The binder covered a patch of β-strands and adjoining loops on the molybdopterin synthase sulfur carrier subunit of Candidatus Hadarchaeia, a surface on which hydrophobic side chains lie among charged ones. All structures and outcomes described here came from computation, and none was measured by experiment.

Target sequence, possibly a single domain of the protein: MKIKVTFYTRLKEFTGEAQTTVELEENGTVLDLMKKLAEKYGKPFEEYVLDPNQGIKPYIKVVAKAPATGEKLKDGSSVSILLDTDAFLKGRKEVEIYPIIGGG

Starting minibinder, 87 residues: GKPINVDDLEVFENENDELVLIFPEGTVIKINVKGISVKQLIKRLKKVAEEYVEIARAKGYEVTEKQKEELFEKMKKFVEEEDKKAQ

Computed backbone of the complex, before any changes:
Amino acid sequence: MKIKVTFYTRLKEFTGEAQTTVELEENGTVLDLMKKLAEKYGKPFEEYVLDPNQGIKPYIKVVAKAPATGEKLKDGSSVSILLDTDAFLKGRKEVEIYPIIGGG
Amino acid sequence: GKPINVDDLEVFENENDELVLIFPEGTVIKINVKGISVKQLIKRLKKVAEEYVEIARAKGYEVTEKQKEELFEKMKKFVEEEDKKAQ
């Protein structure tokens, strides 16, 4: 399956591009996606998004649109879902990746 | 119902003129803020907090009125602080 990935903020400095497409197995997870991206972009990206045990760093947020047609609020605001490290990407076409440092 | 922790709320603006709200249970809401006044945005955030409670409850989460008000105040405070920086 193919996943379109959008990078935000400082991630673009590591990738040199705002978007890419990653090919995963049908049972691919968010972690599998991040490992594929680290393979593509190299050590600086890997060290920024993954920890020494190859988990995803807590300040990295991976967001996908909700799978249902009711993906908007009544006023038209978009609704999406934060995905966990182990979340399967089956049925997703797009994800966004944000590095969010600080906050609560 | 399942509890939430209001301190897990993340609020930020992305490069596309969107206010991004990551709620404690994982719901993400984006609001286009291009050309919207601070006062109108704060009024909108009050309604967003109300709609978030409906979404969270539909997923089996318990969100109290106090927690709803705390989430709204956190979002409002972010918007007010960003407005001060722009002046």
């Amino acid at each position: 399956m193919k996943i379109k990935v959008t990078f935000y903020t400082r991630l673009k400095e590591f990738t040199g591009e705002a978007q890419t497409t990653v090919e995963l197995e049908e049972n691919g997870t968010v972690l599998d996606l991040m490992k594929k991206l680290a393979e593509k972009y190299g050590k600086p990206f890997e060290e920024y998004v993954l920890d020494p045990n190859q988990g995803i760093k807590p300040y990295i947020k991976v967001v996908a649109k909700a799978p249902a047609t009711g993906e908007k609020l009544k006023d038209g605001s978009s609704v999406s879902i934060l995905l966990d490290t182990d979340a399967f990407l089956k049925g997703r076409k797009e994800v966004e990746i944000y590095p969010i440092i600080g906050g609560g | 119902g399942k509890p939430i922790n209001v301190d897990d709320l993340e609020v930020f603006e992305n490069e596309n003129d969107e206010l991004v709200l990551i709620f404690p249970e994982g719901t993400v809401i984006k609001i286009n803020v291009k050309g919207i006044s601070v006062k109108q945005l704060i009024k909108r955030l009050k309604k967003v907090a109300e709609e978030y409670v409906e979404i969270a409850r539909a997923k089996g989460y318990e969100v109290t009125e106090k927690q709803k008000e705390e989430l709204f105040e956190k979002m409002k405070k972010f918007v007010e602080e960003e407005d001060k920086k722009a002046q």

In the starting model, the binder's third strand paired with the target's backbone, through hydrogen bonds from Gly26, Val28 and Lys30 to target Leu82, Ser80 and Ser78, respectively. The binder's first strand and the following loop lay against target Tyr98, Ile100, Tyr8 and Thr9, while its first helix covered target Leu73 to Asp75. Each round applied one or more mutations to the best design so far.

Round 1 introduced E10Y in the binder's first strand, where Glu10 had only grazed target Ile100, Gly103 and Gly104. The result was a better predicted binder. Tyr10 rested against target Lys61, and binder Asn14 gained contact with target Tyr98. An aromatic ring can lie along the aliphatic part of a lysine, so tyrosine probably made fuller use of this surface than glutamate had. E10Y was carried forward.

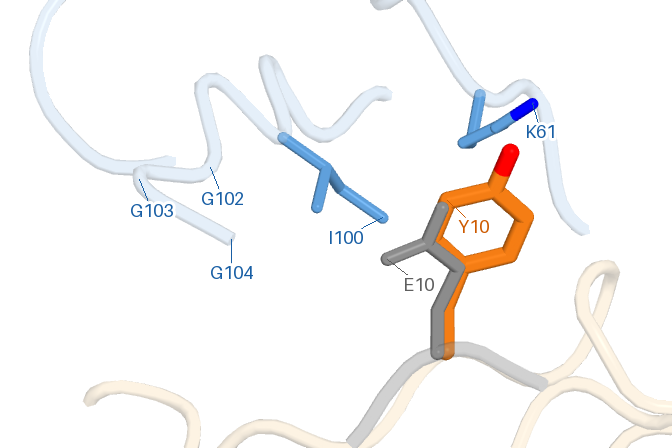
E10Y near target Lys61, Ile100 and Gly102 to Gly104, with the old side chain in gray, the new one in orange and target residues in blue. Only one of the repeated predictions is pictured each time, with dashes for its possible hydrogen bonds; a bond that most other predictions lack is treated as absent in the text.

Round 2 combined I31V and V48I. Binder Ile31, in the third strand, had brushed target Ser77, and Val48, in the first helix, had leaned on target Leu73. Under these mutations, predicted affinity moved sharply upward. Both new residues kept the same partners, and binder Arg44 lost its hydrogen bond to target Ser77, so the contacts offered little explanation. A subtle adjustment of packing between strand and helix was possible, but this round could not apportion the credit. Both mutations were kept.

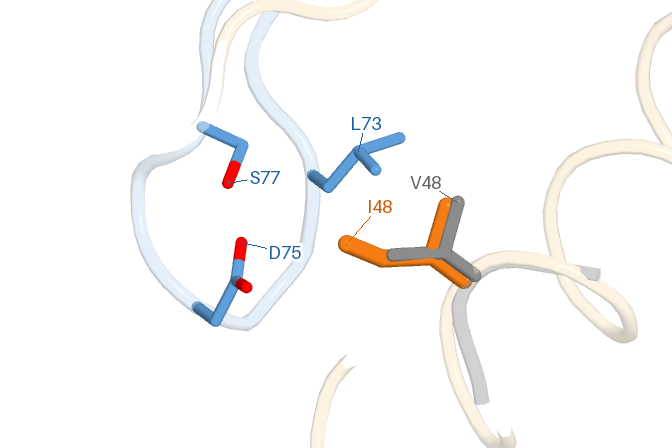
V48I with target Leu73, Asp75 and Ser77.

Round 3 tested Q40E in the first helix, where binder Gln40 had no lasting contact with the target. The variant's predicted binding roughly paralleled that of the best design so far. Glu40 also stayed clear of the target, which presumably left the added charge with little to act on. The mutation was not retained.

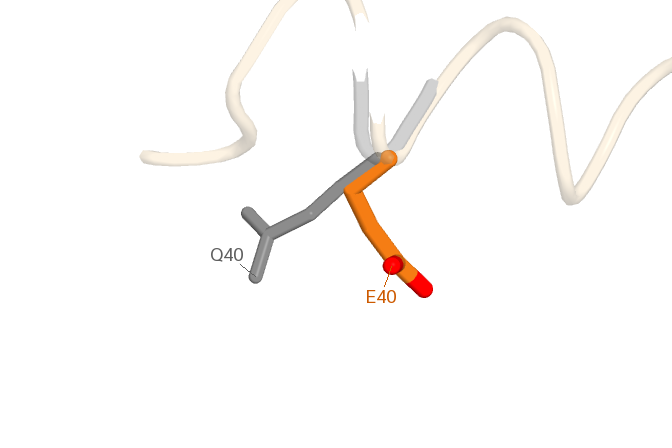
Q40E, with no target residue near enough to be drawn.

Round 4 brought together E13Y in the first strand, I36V in a loop and V38A in the first helix. None of the original binder residues had engaged the target consistently. With all three mutations in place, the binder was predicted to outperform the best design so far. The replacements made no persistent target contact either, so any benefit was probably indirect, perhaps through the binder's own fold, and could not be assigned to one position. All three were carried forward.

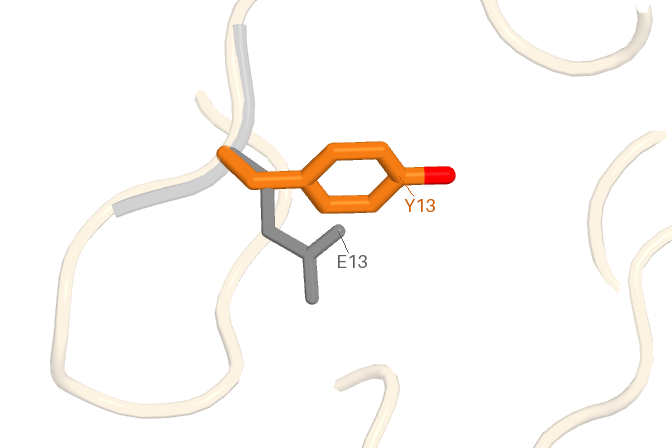
E13Y, with no target residue within drawing distance.

Round 5 combined T27V and V28L in the third strand with I55Q in the first helix. Binder Val28 had nestled among target Val63, Ser80, Ile81 and Leu82. Thr27 had lightly touched target Val79 and Ser80, and Ile55 had done the same with Leu73 and Val79. The set gave a far worse predicted binder. The complex could not be modeled reliably, so the new contacts were unknown. Leucine may have fitted the Val28 site poorly, or glutamine may have disturbed a hydrophobic region, but neither idea was tested alone. The set was discarded.

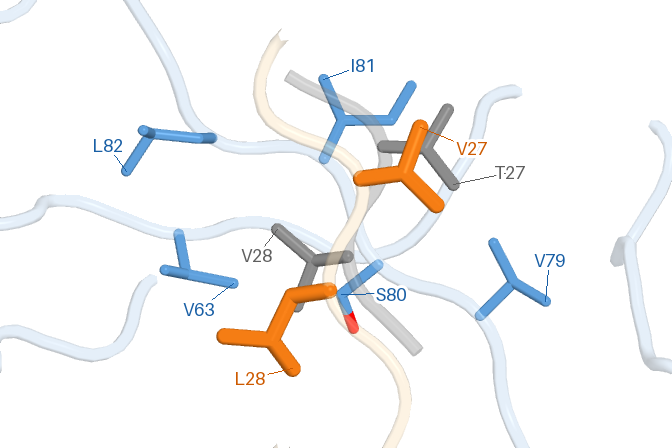
V28L and T27V with target Val63 and Val79 to Leu82.

Round 6 paired L9A with V20L. Binder Leu9, in a loop, had formed a backbone hydrogen bond with target Gly104, and Val20, in the second strand, had just reached target Tyr98. Predicted affinity moved downward. Ala9 no longer held the target, although Leu20 made fuller contact with Tyr98, binder Ile55 settled against target Val79, and binder Arg44 regained its bond to Ser77. Alanine can make the same backbone bond, so the leucine side chain may have been positioning the loop. Neither mutation was kept.

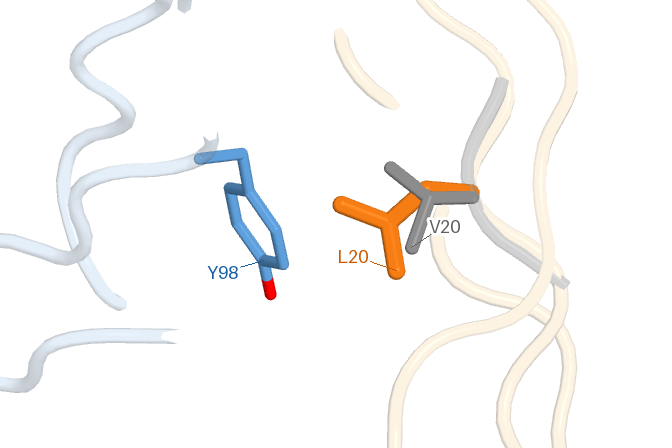
V20L beside target Tyr98.

Round 7 tested N14D and I29M. Binder Asn14, in the loop after the first strand, had by then contacted target Tyr8 and Tyr98 and hydrogen-bonded to the latter, while Ile29, in the third strand, lay against target Leu73. The variant's predicted binding fell far below that of the best design so far. Asp14 retained only a glancing contact with Tyr98, which now hydrogen-bonded to binder Lys30, and Met29 still reached Leu73. A carboxylate may have been poorly suited to lying between aromatic rings, though losing a β-branched strand residue could also have mattered. Both mutations were dropped.

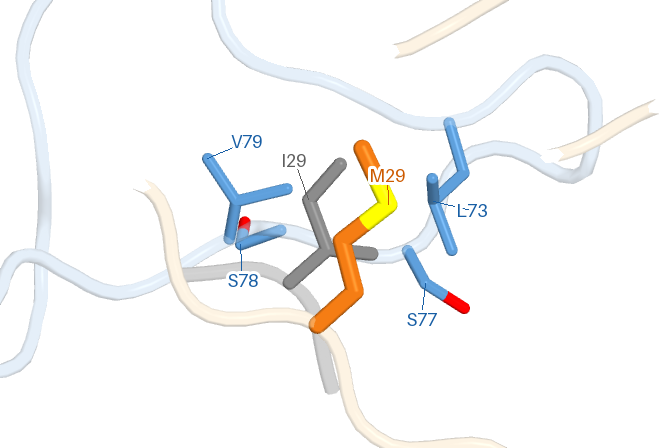
I29M with target Leu73 and Ser77 to Val79.

Round 8 made two mutations in the third strand, V28I and K30Q. Binder Val28 had occupied its site beside target Val63 and Ser80 to Leu82, and Lys30 had formed a salt bridge with target Glu96. With these in place, the binder was predicted to underperform the best design so far by a wide margin. Both backbone hydrogen bonds survived, and Ile28 touched the same residues as valine. Gln30 exchanged the salt bridge for hydrogen bonds to target Lys65 and Ser80. Those neutral bonds may have been a poor substitute, or the extra methyl group at position 28 may have caused crowding. The pair was set aside.

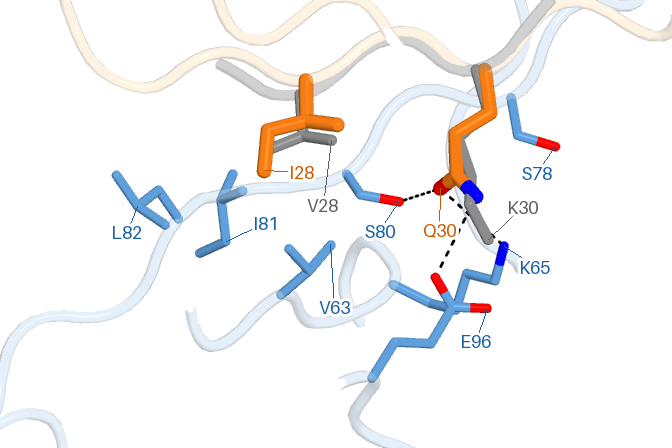
V28I and K30Q with target Val63, Lys65, Ser78, Ser80 to Leu82 and Glu96.

Round 9 tested K30A alone, at the binder lysine that paired with target Glu96 through its side chain and Ser78 through its backbone. This yielded a worse predicted binder. Ala30 kept the backbone bond but lost the salt bridge, and binder Glu51 lost its hydrogen bond to the backbone of target Lys74. Together with the glutamine variant, this suggested that a positive charge facing Glu96 was useful. Lys30 was retained.

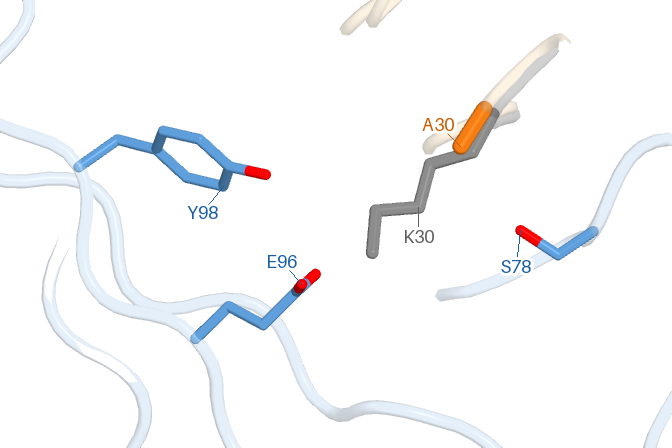
K30A with target Ser78, Glu96 and Tyr98.

Round 10 shortened two binder glutamates through E15D and E51D. Glu15, in a loop, had contacted target Thr9, hydrogen-bonded to its backbone and formed a salt bridge with target Lys12. Glu51, in the first helix, had lain against target Leu73 and Lys74 and bonded to the Lys74 backbone. Under this pair, computed affinity declined. Asp15 kept both polar interactions but leaned on target Tyr8 instead of Thr9, and binder Asn16 lost its hydrogen bond to Tyr8. Asp51 touched only Leu73. The charges were unchanged, so shorter reach at one or both sites was the likely cause. Neither mutation was adopted.

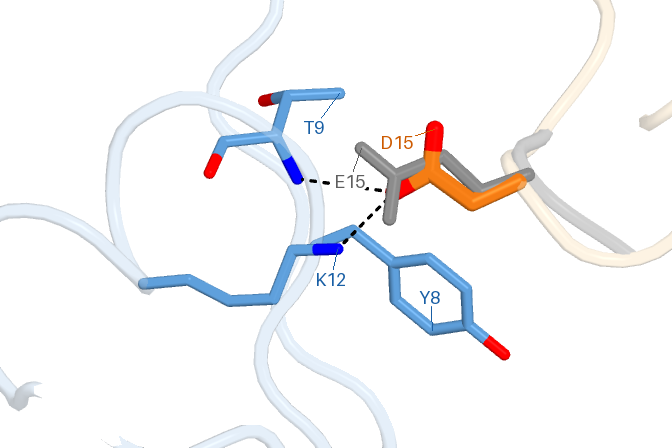
E15D with target Tyr8, Thr9 and Lys12.

Round 11 combined F12V, E51W and K59Y. Binder Phe12, in the first strand, had covered target Tyr98 and Ile100. In the first helix, Glu51 had engaged target Leu73 and Lys74, and Lys59 had skimmed target Ile81. In predicted binding, the variant underperformed the best design so far. Val12 kept both partners, and binder Val20 drew closer to Tyr98. Trp51 spread across Leu73 to Asp75 without the hydrogen bond to Lys74, binder Ile48 lost contact with Leu73, and Tyr59 did not engage the target. The bulky indole may have displaced its neighbor, while valine offered less surface than phenylalanine. None of the three was kept.

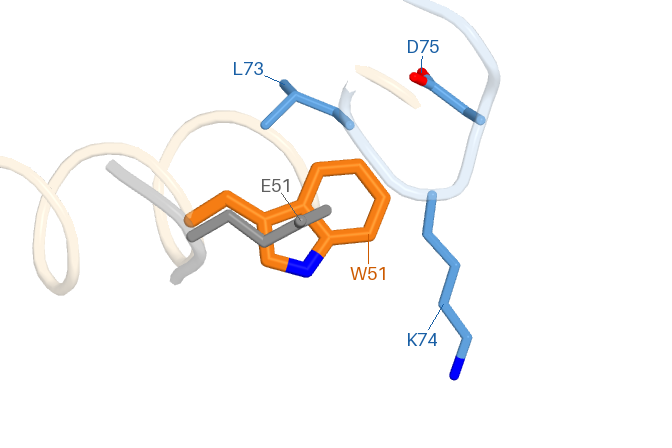
E51W with target Leu73, Lys74 and Asp75.

Round 12 applied I48V, restoring the starting residue where binder Ile48 met target Leu73. With valine in place, the binder was predicted to roughly match the best design so far. Val48 still contacted Leu73, and binder Ile55 gained contact with target Val79. Either β-branched residue therefore appeared adequate, which pointed to I31V as the likelier source of the gain in round 2, although the background had since changed. Ile48 remained.

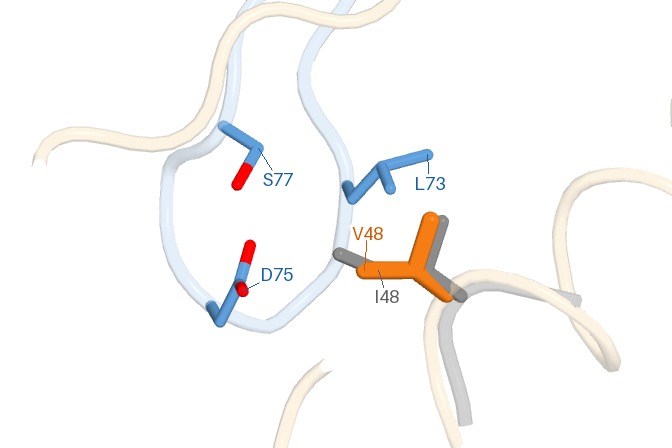
I48V with target Leu73, Asp75 and Ser77.

Round 13 paired G26W with V28I in the third strand. Binder Gly26 had made a backbone hydrogen bond to target Leu82, and Val28 had contacted target Val63 and Ser80 to Leu82. The result was a much worse predicted binder. The backbone bonds persisted, and Trp26 reached target Lys61, Leu82 and Ile100, but Ile28 lost Ile81 and Leu82. Binder Tyr10 also parted from Lys61, Phe12 from Ile100, and Asn14 from its hydrogen bond with Tyr98. Tryptophan probably competed for surface that the first strand already used, though V28I may have contributed. Both mutations were discarded.

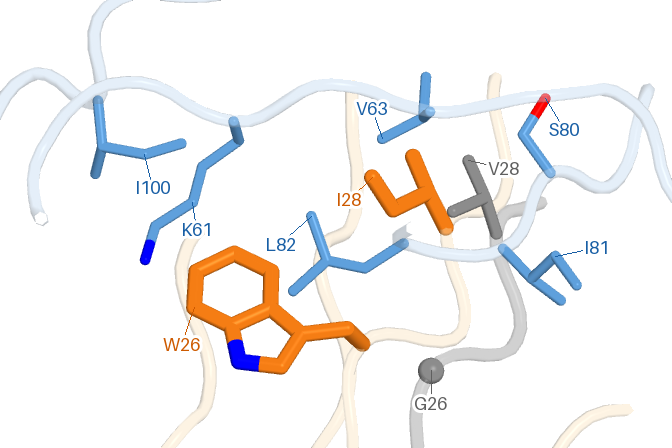
V28I and G26W with target Lys61, Val63, Ser80 to Leu82 and Ile100.

Round 14 tested F12A and E15L. Binder Phe12 had rested on target Tyr98 and Ile100, and Glu15 had made polar interactions with target Thr9 and Lys12. Predicted affinity dropped steeply. Neither replacement maintained contact with the target, and binder Asn14 and Asn16 lost their hydrogen bonds to Tyr98 and Tyr8. Removing a hydrophobic anchor and a polar one together apparently released this whole segment. The pair was not retained.

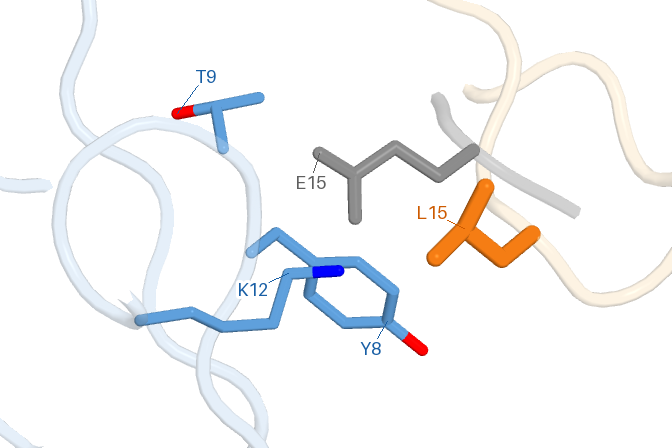
E15L with target Tyr8, Thr9 and Lys12.

Round 15 examined I48L, again at the helix position where binder Ile48 contacted target Leu73. The variant's predicted binding fell short of that of the best design so far. Leu48 still touched Leu73, but binder Glu51 lost both its packing and its hydrogen bond with target Lys74. Since valine had been tolerated, shape seemed to matter more than volume, and leucine's more distant branch point may have shifted the helix. Ile48 stayed.

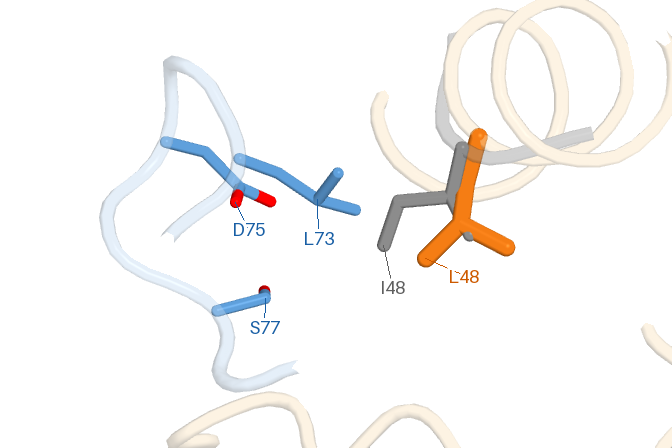
I48L with target Leu73, Asp75 and Ser77.

Round 16 combined L9V, I22Y and R44Y. Binder Leu9 had bonded to the backbone of target Gly104, Ile22 in the second strand had contacted target Lys61, and Arg44 in the first helix had formed a salt bridge with target Asp75. With these mutations, the binder was predicted to lag far behind the best design so far. No dependable placement on the target emerged. Tyr44 could not have preserved the salt bridge, and Tyr22 may have crowded binder Tyr10 near Lys61, but these remained conjectures. The set was dropped.

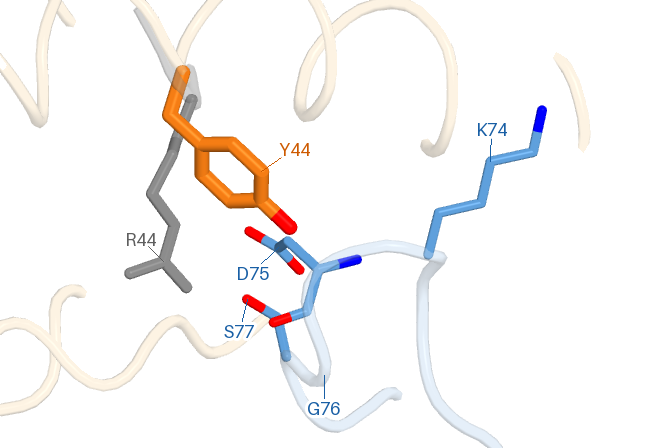
R44Y, with the variant superimposed on the earlier design's pose, near target Lys74 to Ser77.

Round 17 introduced K74H in the second helix, where the binder's own Lys74 had made marginal contact with target Gly104. There was essentially no change in predicted binding. His74 had no persistent target contact, suggesting that this peripheral position contributed little. The mutation was not adopted.

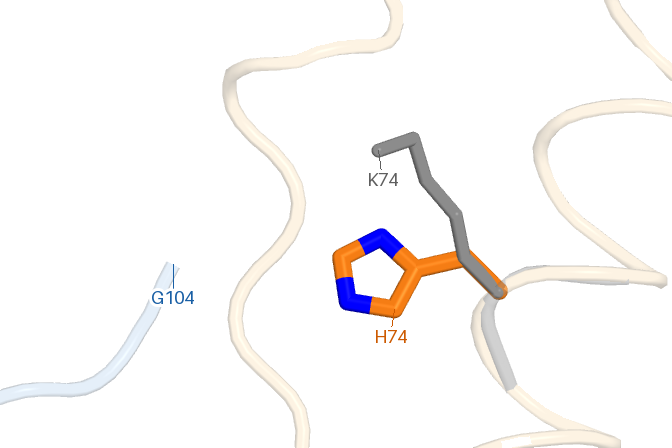
K74H near target Gly104.

The best design overall was the one from round 4, carrying E10Y, E13Y, I31V, I36V, V38A and V48I. It was predicted to bind far better than the starting design, with a confidently modeled interface.

Final sequence: GKPINVDDLYVFYNENDELVLIFPEGTVIKVNVKGVSAKQLIKRLKKIAEEYVEIARAKGYEVTEKQKEELFEKMKKFVEEEDKKAQ

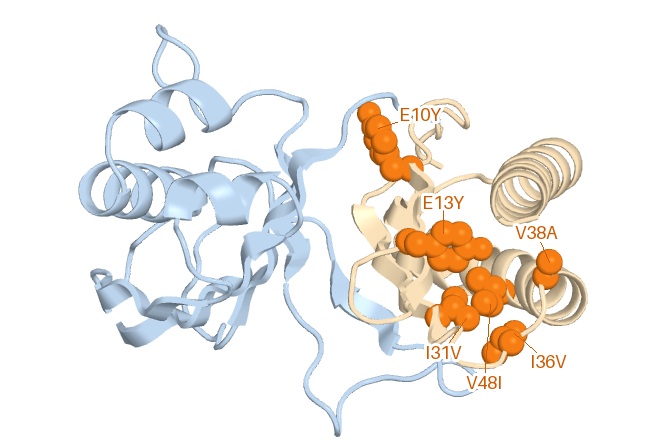
The final complex, with the target in pale blue, the binder in pale orange and side chains that differ from the start as orange spheres.

The predictions favored a binder that pairs a strand with target Ser78, Ser80 and Leu82, using compact residues at binder positions 26 and 28, here glycine and valine. Every variant that enlarged either fared much worse, although always alongside other mutations. Hydrophobic coverage came from binder Tyr10 against target Lys61, Ile100 and Gly103, Ile22 against Lys61, and Phe12 over Tyr98 and Ile100. Target Leu73 was met by binder Ile29 and by position 48, where isoleucine or valine was preferred to leucine. Valine at position 31 was also worth preserving, though its role was unexplained.

Around this core, the predictions favored long polar side chains: binder Lys30 for target Glu96, Arg44 for Asp75, Glu15 for Thr9 and Lys12, and Glu51 for the backbone of Lys74. Binder Asn14 and Asn16 supplied neutral hydrogen bonds to target Tyr98 and Tyr8, and Leu9 bonded to the backbone of Gly104. Of these, only Lys30 was tested in isolation. The changes to avoid, on these predictions, were removing or shortening the charged side chains, trimming the hydrophobic anchors, and adding bulky aromatics where they would displace existing contacts.